# Editing a minibinder against a rubredoxin-like protein

The target was the rubredoxin-like domain-containing protein from an Armatimonadota bacterium.

Target sequence: MAFSRLYACDACEMGEALLTFAETWGADSKESAPSPYPGYGNVQGLFNRLWCPSCRRVQPWILLRLQPPAAHAVVAYAEAQRLGLTGYETGICMECRGTLSISAEDEPCPICDAGKLRLIGEWEDGI

Starting binder: KLRINLEALIRFIRKIKEMRELADELEEIMESSDASPDEEAKRIHAIFKKFLKKYRKKRRRRFNN

In silico complex, binder last:
Amino acid sequence: MAFSRLYACDACEMGEALLTFAETWGADSKESAPSPYPGYGNVQGLFNRLWCPSCRRVQPWILLRLQPPAAHAVVAYAEAQRLGLTGYETGICMECRGTLSISAEDEPCPICDAGKLRLIGEWEDGI
Amino acid sequence: KLRINLEALIRFIRKIKEMRELADELEEIMESSDASPDEEAKRIHAIFKKFLKKYRKKRRRRFNN
Repeated sequence: MAFSRLYACDACEMGEALLTFAETWGADSKESAPSPYPGYGNVQGLFNRLWCPSCRRVQPWILLRLQPPAAHAVVAYAEAQRLGLTGYETGICMECRGTLSISAEDEPCPICDAGKLRLIGEWEDGI
Repeated sequence: KLRINLEALIRFIRKIKEMRELADELEEIMESSDASPDEEAKRIHAIFKKFLKKYRKKRRRRFNN
């Protein structure tokens, strides 16, 4: 089950959602990013969407890949549980090799440079 | 479960010209004393879903393209 946290700049209209335990859907043979359309095709895995402080942007971090892909998301979550994944795993930025963060709180806004990012909401996907 | 910093959300939405009416709706809920907590939560959830839909659409045009 995916969980979302919305961070918004306190000075401008920039906002960004970080994700935990989000599903990768569909047969996307060449796209680098997980599909935004849950329920399309098979579940290919789970990912987090994390913050890179150095690059000031979000980046996906793959938690697991299913081989073969599954028809139902429950298979992905059962495998995550078997592997001991919590959805709060961090990762490495593919651009700068820095450590990714599960939070963007108090980070400089990438757009305006004047504001700071603040958590304004969090929710489980499917509401 | 949904957890919102309602004042921060209202301030953020009010910065977005196209969505100021949503901020007005949220502020009205916050100032009202007549609704039950459950009714208030349902109204806030509905407006928040509307906000997310509009904001994701706006963001795709500016940040994901």

All complexes here were modelled, and the binding outcomes drawn from them are predictions rather than measurements.

1. The first mutant combined Lys1Tyr and Asn5Ile, at binder loop residues whose backbones hydrogen-bonded to those of target Glu124 and Ile120, respectively. The pair was predicted to weaken binding greatly. No reliable pose emerged, so there were no new contacts to interpret, and the starting binder remained the current lead.

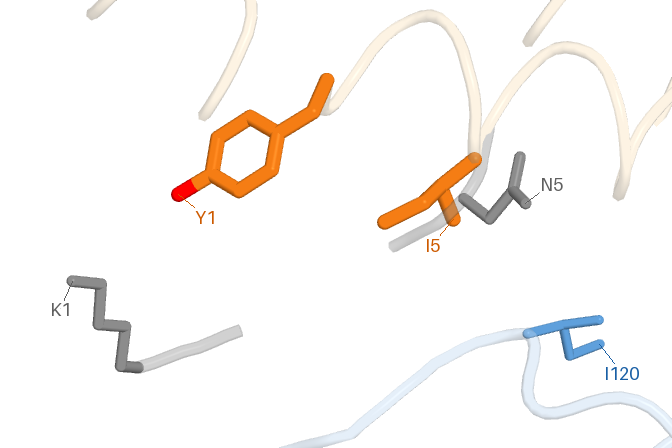
Asn5Ile and Lys1Tyr overlaid on the earlier pose near target Ile120, with old side chains gray, new ones orange and target residues blue. These views use one predicted model apiece and draw its polar contacts as dashes; only those that persist from model to model count as bonds in the text.

2. Lys1Val, Ile16His and Tyr55Asn came together. Lys1 had paired with target Glu124, Ile16 had rested against target Glu13, and Tyr55 had hydrogen-bonded to the target backbone at Glu13 and Gly15. In the model, this mutant bound far less strongly than the current lead. Its placement was uncertain, and no single edit could be blamed.

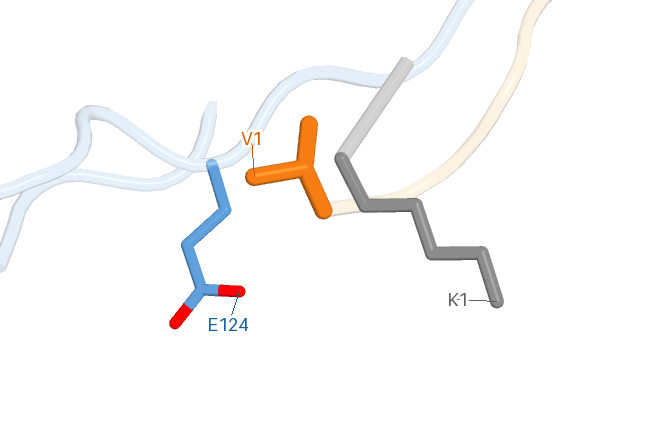
Lys1Val beside target Glu124.

3. Asn5Gln lengthened the side chain of the residue paired with target Ile120 while keeping its amide. The predicted grip was far looser than before, with no dependable pose. Asparagine often stabilizes turns and helix starts, so its exact reach may have mattered between the binder's strand and first helix.

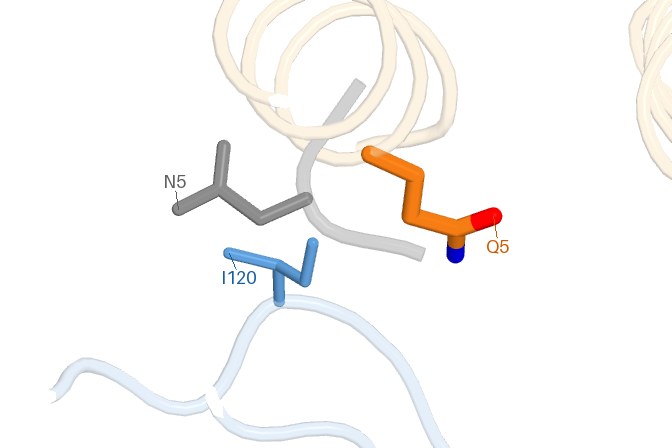
Asn5Gln overlaid on the earlier pose beside target Ile120.

4. Asn5Leu put a nonpolar side chain of similar size at the same backbone contact with target Ile120. The mutant was predicted to lose much of its affinity and could not be placed with confidence. Matching asparagine's size was apparently not enough.

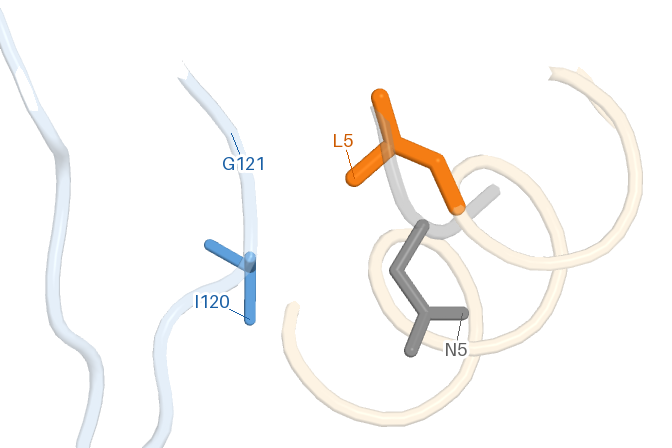
Asn5Leu overlaid on the earlier pose near target Ile120 and Gly121.

5. Asn5Ile, now alone, replaced the asparagine facing target Ile120 with a beta-branched residue. Computed affinity fell far below that of the current lead, again without a clear pose. This edit could therefore have accounted for the first mutant's result, perhaps by distorting the loop.

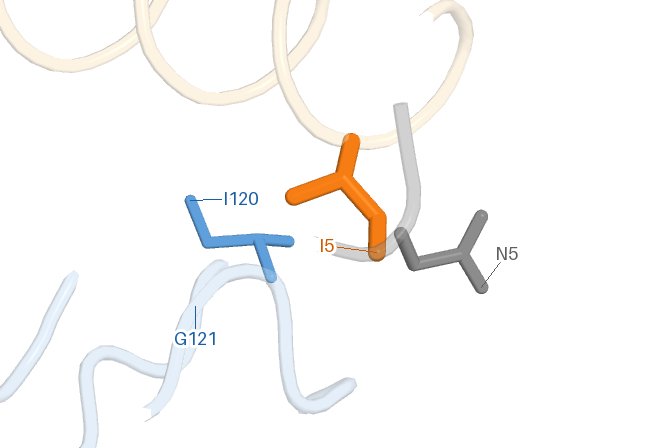
Asn5Ile near target Ile120 and Gly121.

6. Lys15Phe changed a first-helix residue that hydrogen-bonded to the backbone of target Cys9 and Asp10 and lay against Ala11 and Cys12. The edit sharply weakened predicted binding and left the pose unresolved. Phenylalanine's side chain cannot donate hydrogen bonds, which this target loop probably required.

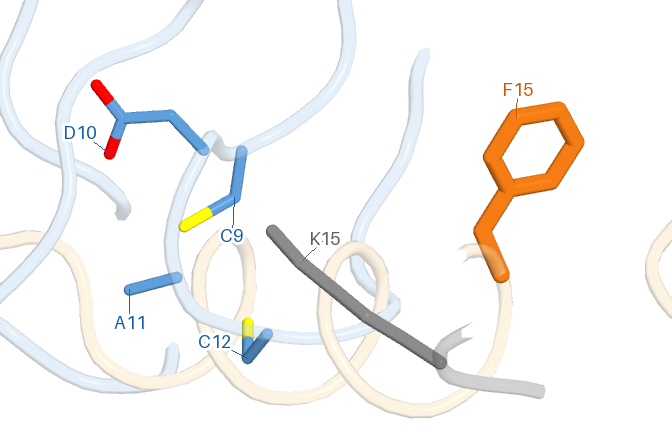
Lys15Phe overlaid on the earlier pose beside target Cys9 through Cys12.

7. Lys1Met, Arg3Tyr and Phe51Gln altered the backbone partners of target Glu124 and Glu122 and a third-helix ring touching target Leu6. This mutant was expected to bind far less strongly than the current lead. It had no trustworthy pose; losing nonpolar cover for Leu6 was one possible cause among the three edits.

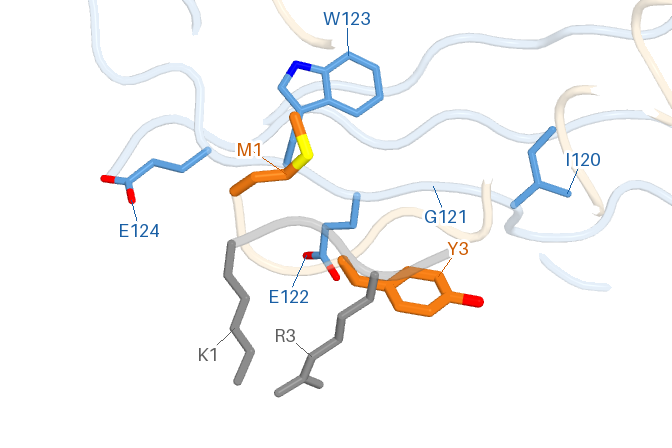
Arg3Tyr and Lys1Met along target Ile120 through Glu124.

8. Leu2Met, Phe12Met and Ile16Arg were combined. On the target, Leu2 had touched Trp123 and Ile127, Phe12 had nestled among Ala8, Glu13, Met14 and Ile120, and Ile16 had met Glu13. The modelled grip was much looser than before, and no convincing complex formed. More flexible side chains may have fitted these surfaces poorly, though their effects could not be separated.

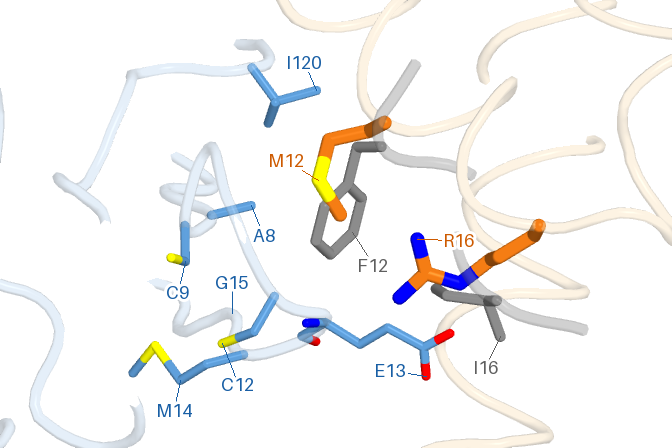
Phe12Met and Ile16Arg near target Ala8, Glu13, Met14 and Ile120.

9. Phe12Tyr added a hydroxyl to the ring lying among target Ala8, Glu13, Met14 and Ile120. The mutant was predicted to gain affinity and became the current lead. Tyr12 kept that packing and hydrogen-bonded to the backbone of target Glu13, a likely source of the gain. Elsewhere, binder Asn5 bonded to the backbone of target Leu119, and binder Phe51 and Tyr55 reached target Ile120 and Leu6, respectively. Binder Tyr55 and Arg59 gave up bonds to the backbone of target Glu13 and Gly15, respectively.

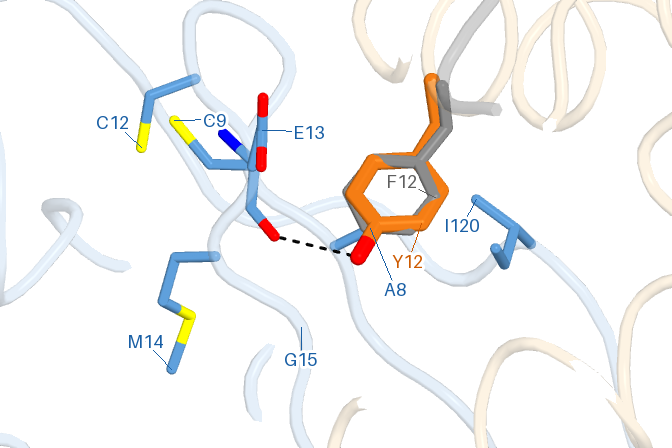
Phe12Tyr among target Ala8, Glu13, Met14 and Ile120.

10. Lys1Gly removed the side chain from the backbone partner of target Glu124. Predicted affinity dropped steeply from that of the current lead. The pose was uncertain, and the earlier contact did not explain the loss, since glycine can make the same bond.

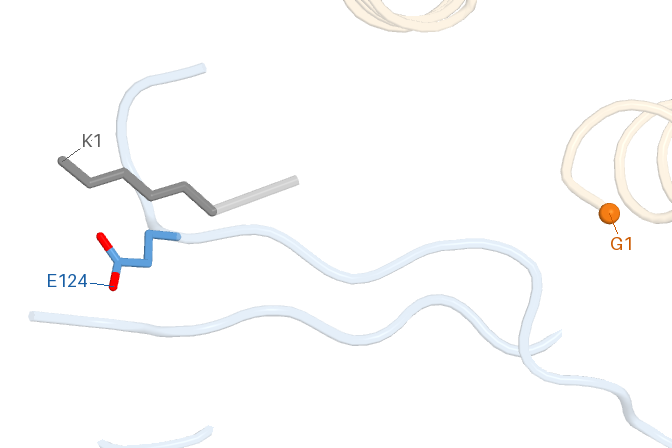
Lys1Gly overlaid on the earlier pose beside target Glu124.

11. Leu2Ile and Lys58Trp changed a strand residue touching target Ile127 and a third-helix residue salt-bridged to target Glu13. Together they strengthened predicted binding, and both were carried forward. Ile2 still met Ile127, while Trp58 only grazed target Glu13 and Glu16. Binder Arg3 gained a salt bridge to target Glu122, binder Tyr55 bonded to target Glu16, and binder Leu9 replaced binder Ala8 against target Ile120, although Tyr12 lost hold of target Glu13. Isoleucine's preference for strands may have helped, but neither edit was tested alone.

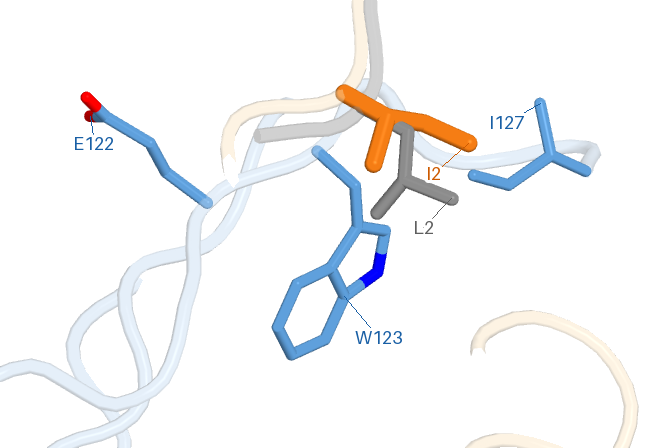
Leu2Ile near target Glu122, Trp123 and Ile127.

12. Leu52His replaced a third-helix residue seated against target Trp123 and Ile127. The mutant was computed to bind far less strongly than the current lead, with no reliable placement. A polar imidazole probably suited this hydrophobic patch poorly.

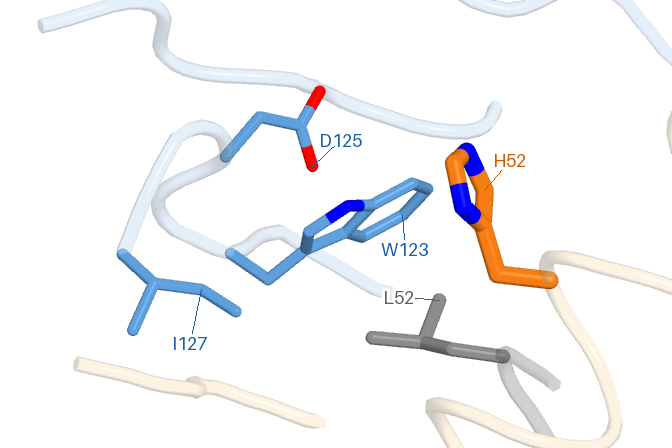
Leu52His near target Trp123, Asp125 and Ile127.

13. Tyr12Phe, Phe48Leu and Tyr55Phe were made together. Both tyrosines had hydrogen-bonded to target Glu16, and Phe48 had leaned on target Trp123. The predicted grip was far looser than before. The binder shifted: Phe12 touched target Leu6, Ala8, Met14, Gly15 and Ile120, Leu48 stayed on Trp123, and Phe55 merely rested against Glu16, while binder Ile2 left target Ile127. The missing hydroxyls and the smaller side chain at position 48 could each have contributed.

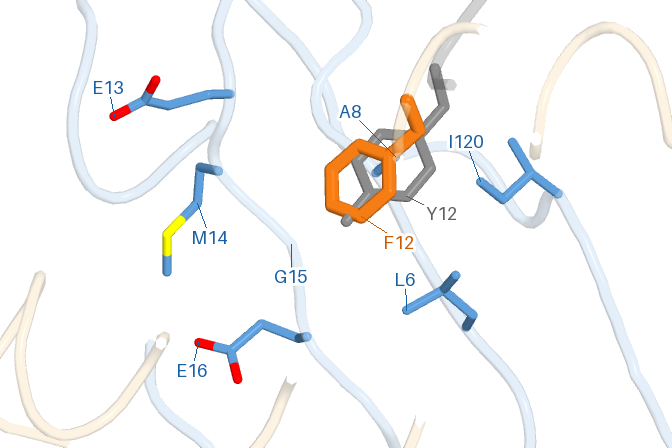
Tyr12Phe among target Leu6, Ala8, Met14, Glu16 and Ile120.

14. Asn5Ile, Leu9Tyr and Leu52Phe came next. On the target, Asn5 had bonded to the backbone of Leu119 and Ile120, Leu9 had touched Ile120, and Leu52 had covered Trp123 and Ile127. The mutant was expected to lose affinity heavily and gave no credible pose. Asn5Ile had been damaging alone, so little could be inferred about the two aromatic edits.

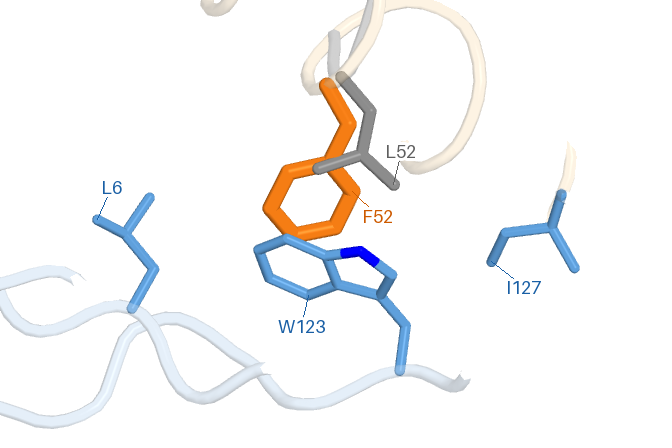
Leu52Phe overlaid on the earlier pose near target Leu6, Trp123 and Ile127.

15. Lys1Gly, Lys15Arg and Ala35Leu were combined. Lys1 had paired with target Glu124, Lys15 had bonded to the backbone of target Asp10, and Ala35 had sat in a loop without lasting target contact. Predicted affinity improved over the current lead, and all three edits were kept. Gly1 preserved the pairing, and Leu35 stayed off the interface. Arg15 bonded to the backbone of target Cys9, Asp10 and Cys12 and lay along Asp10 through Cys12. Binder Tyr12 regained target Glu13, while binder Asn5 and Tyr55 lost their bonds to target Leu119 and Glu16. Arginine's broad array of donors plausibly suited the loop's carbonyls, but it was not tested alone, and the contacts did not reveal why Gly1 was now tolerated.

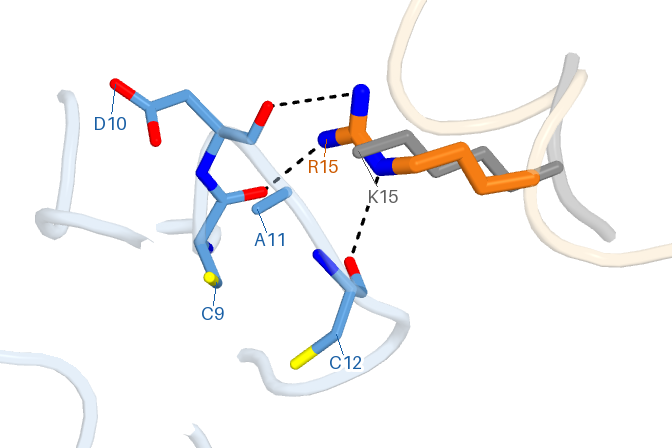
Lys15Arg beside target Cys9 through Cys12.

16. Arg60Lys exchanged positive residues at a third-helix position with no persistent target contact. It left predicted binding about unchanged and was not adopted. Lys60 also stayed clear of the target, which likely explained the neutral result.

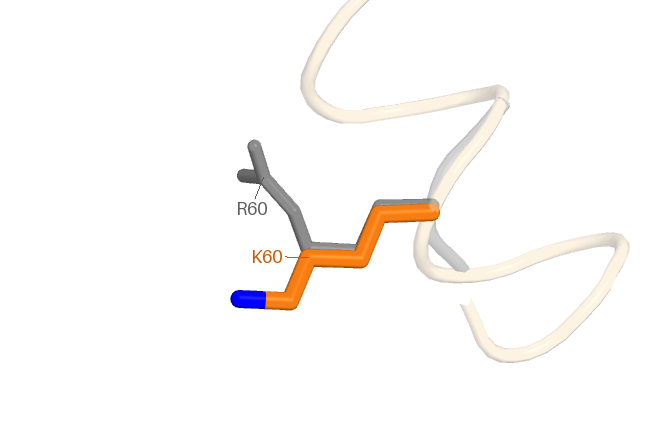
Arg60Lys, with no target residue close enough to be drawn.

17. Ile16Val, Asp24Glu and Arg62Lys were each chemically conservative. Ile16 had touched target Glu13, Arg62 had formed a salt bridge with it, and Asp24 in the second helix had no stable target partner. The mutant was predicted to bind less strongly than the current lead. Val16 and Lys62 kept those contacts and Glu24 gained none, but binder Tyr12 lost target Met14, and binder Phe63 lost target Met14 and Ile111. The shorter side chains may have loosened nearby packing, despite new contacts elsewhere.

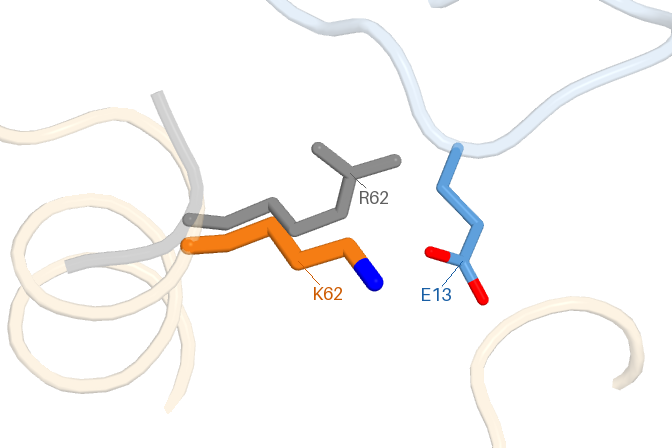
Arg62Lys beside target Glu13.

The best design overall was mutant 15, predicted to bind far better than the start. It carried Lys1Gly, Leu2Ile, Phe12Tyr, Lys15Arg, Ala35Leu and Lys58Trp.

Final binder: GIRINLEALIRYIRRIKEMRELADELEEIMESSDLSPDEEAKRIHAIFKKFLKKYRKWRRRRFNN

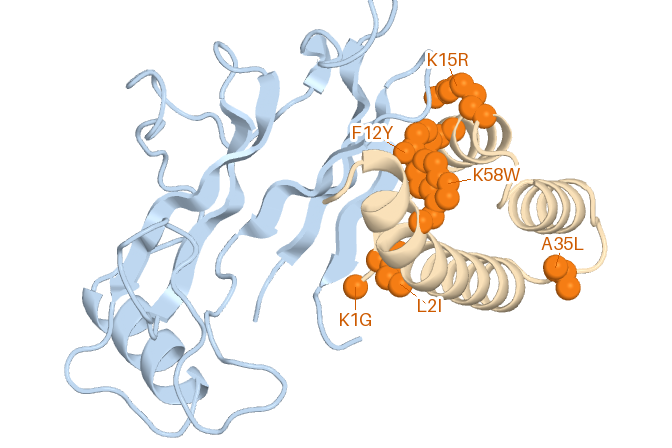
The final complex, with the target pale blue, the binder pale orange and side chains that differ from the start as orange spheres.

The predictions favored a binder whose backbone at positions 1, 3 and 5 paired with target Glu124, Glu122 and Ile120, with asparagine at 5. Against the target's Cys9 to Met14 loop, they favored tyrosine at binder position 12, the only gain traced to a single edit, and a long, positive hydrogen-bond donor at 15, arginine in the best design. Nonpolar binder residues Ile2, Phe48, Phe51 and Leu52, along with Tyr55, covered target Leu6, Trp123 and Ile127, while binder Arg56, Arg59 and Arg62 met target Asp125, Glu16 and Glu13. The predictions argued against glutamine, leucine or isoleucine at 5, phenylalanine at 15 and histidine at 52, and for caution at position 1, where glycine was tolerated only alongside other edits.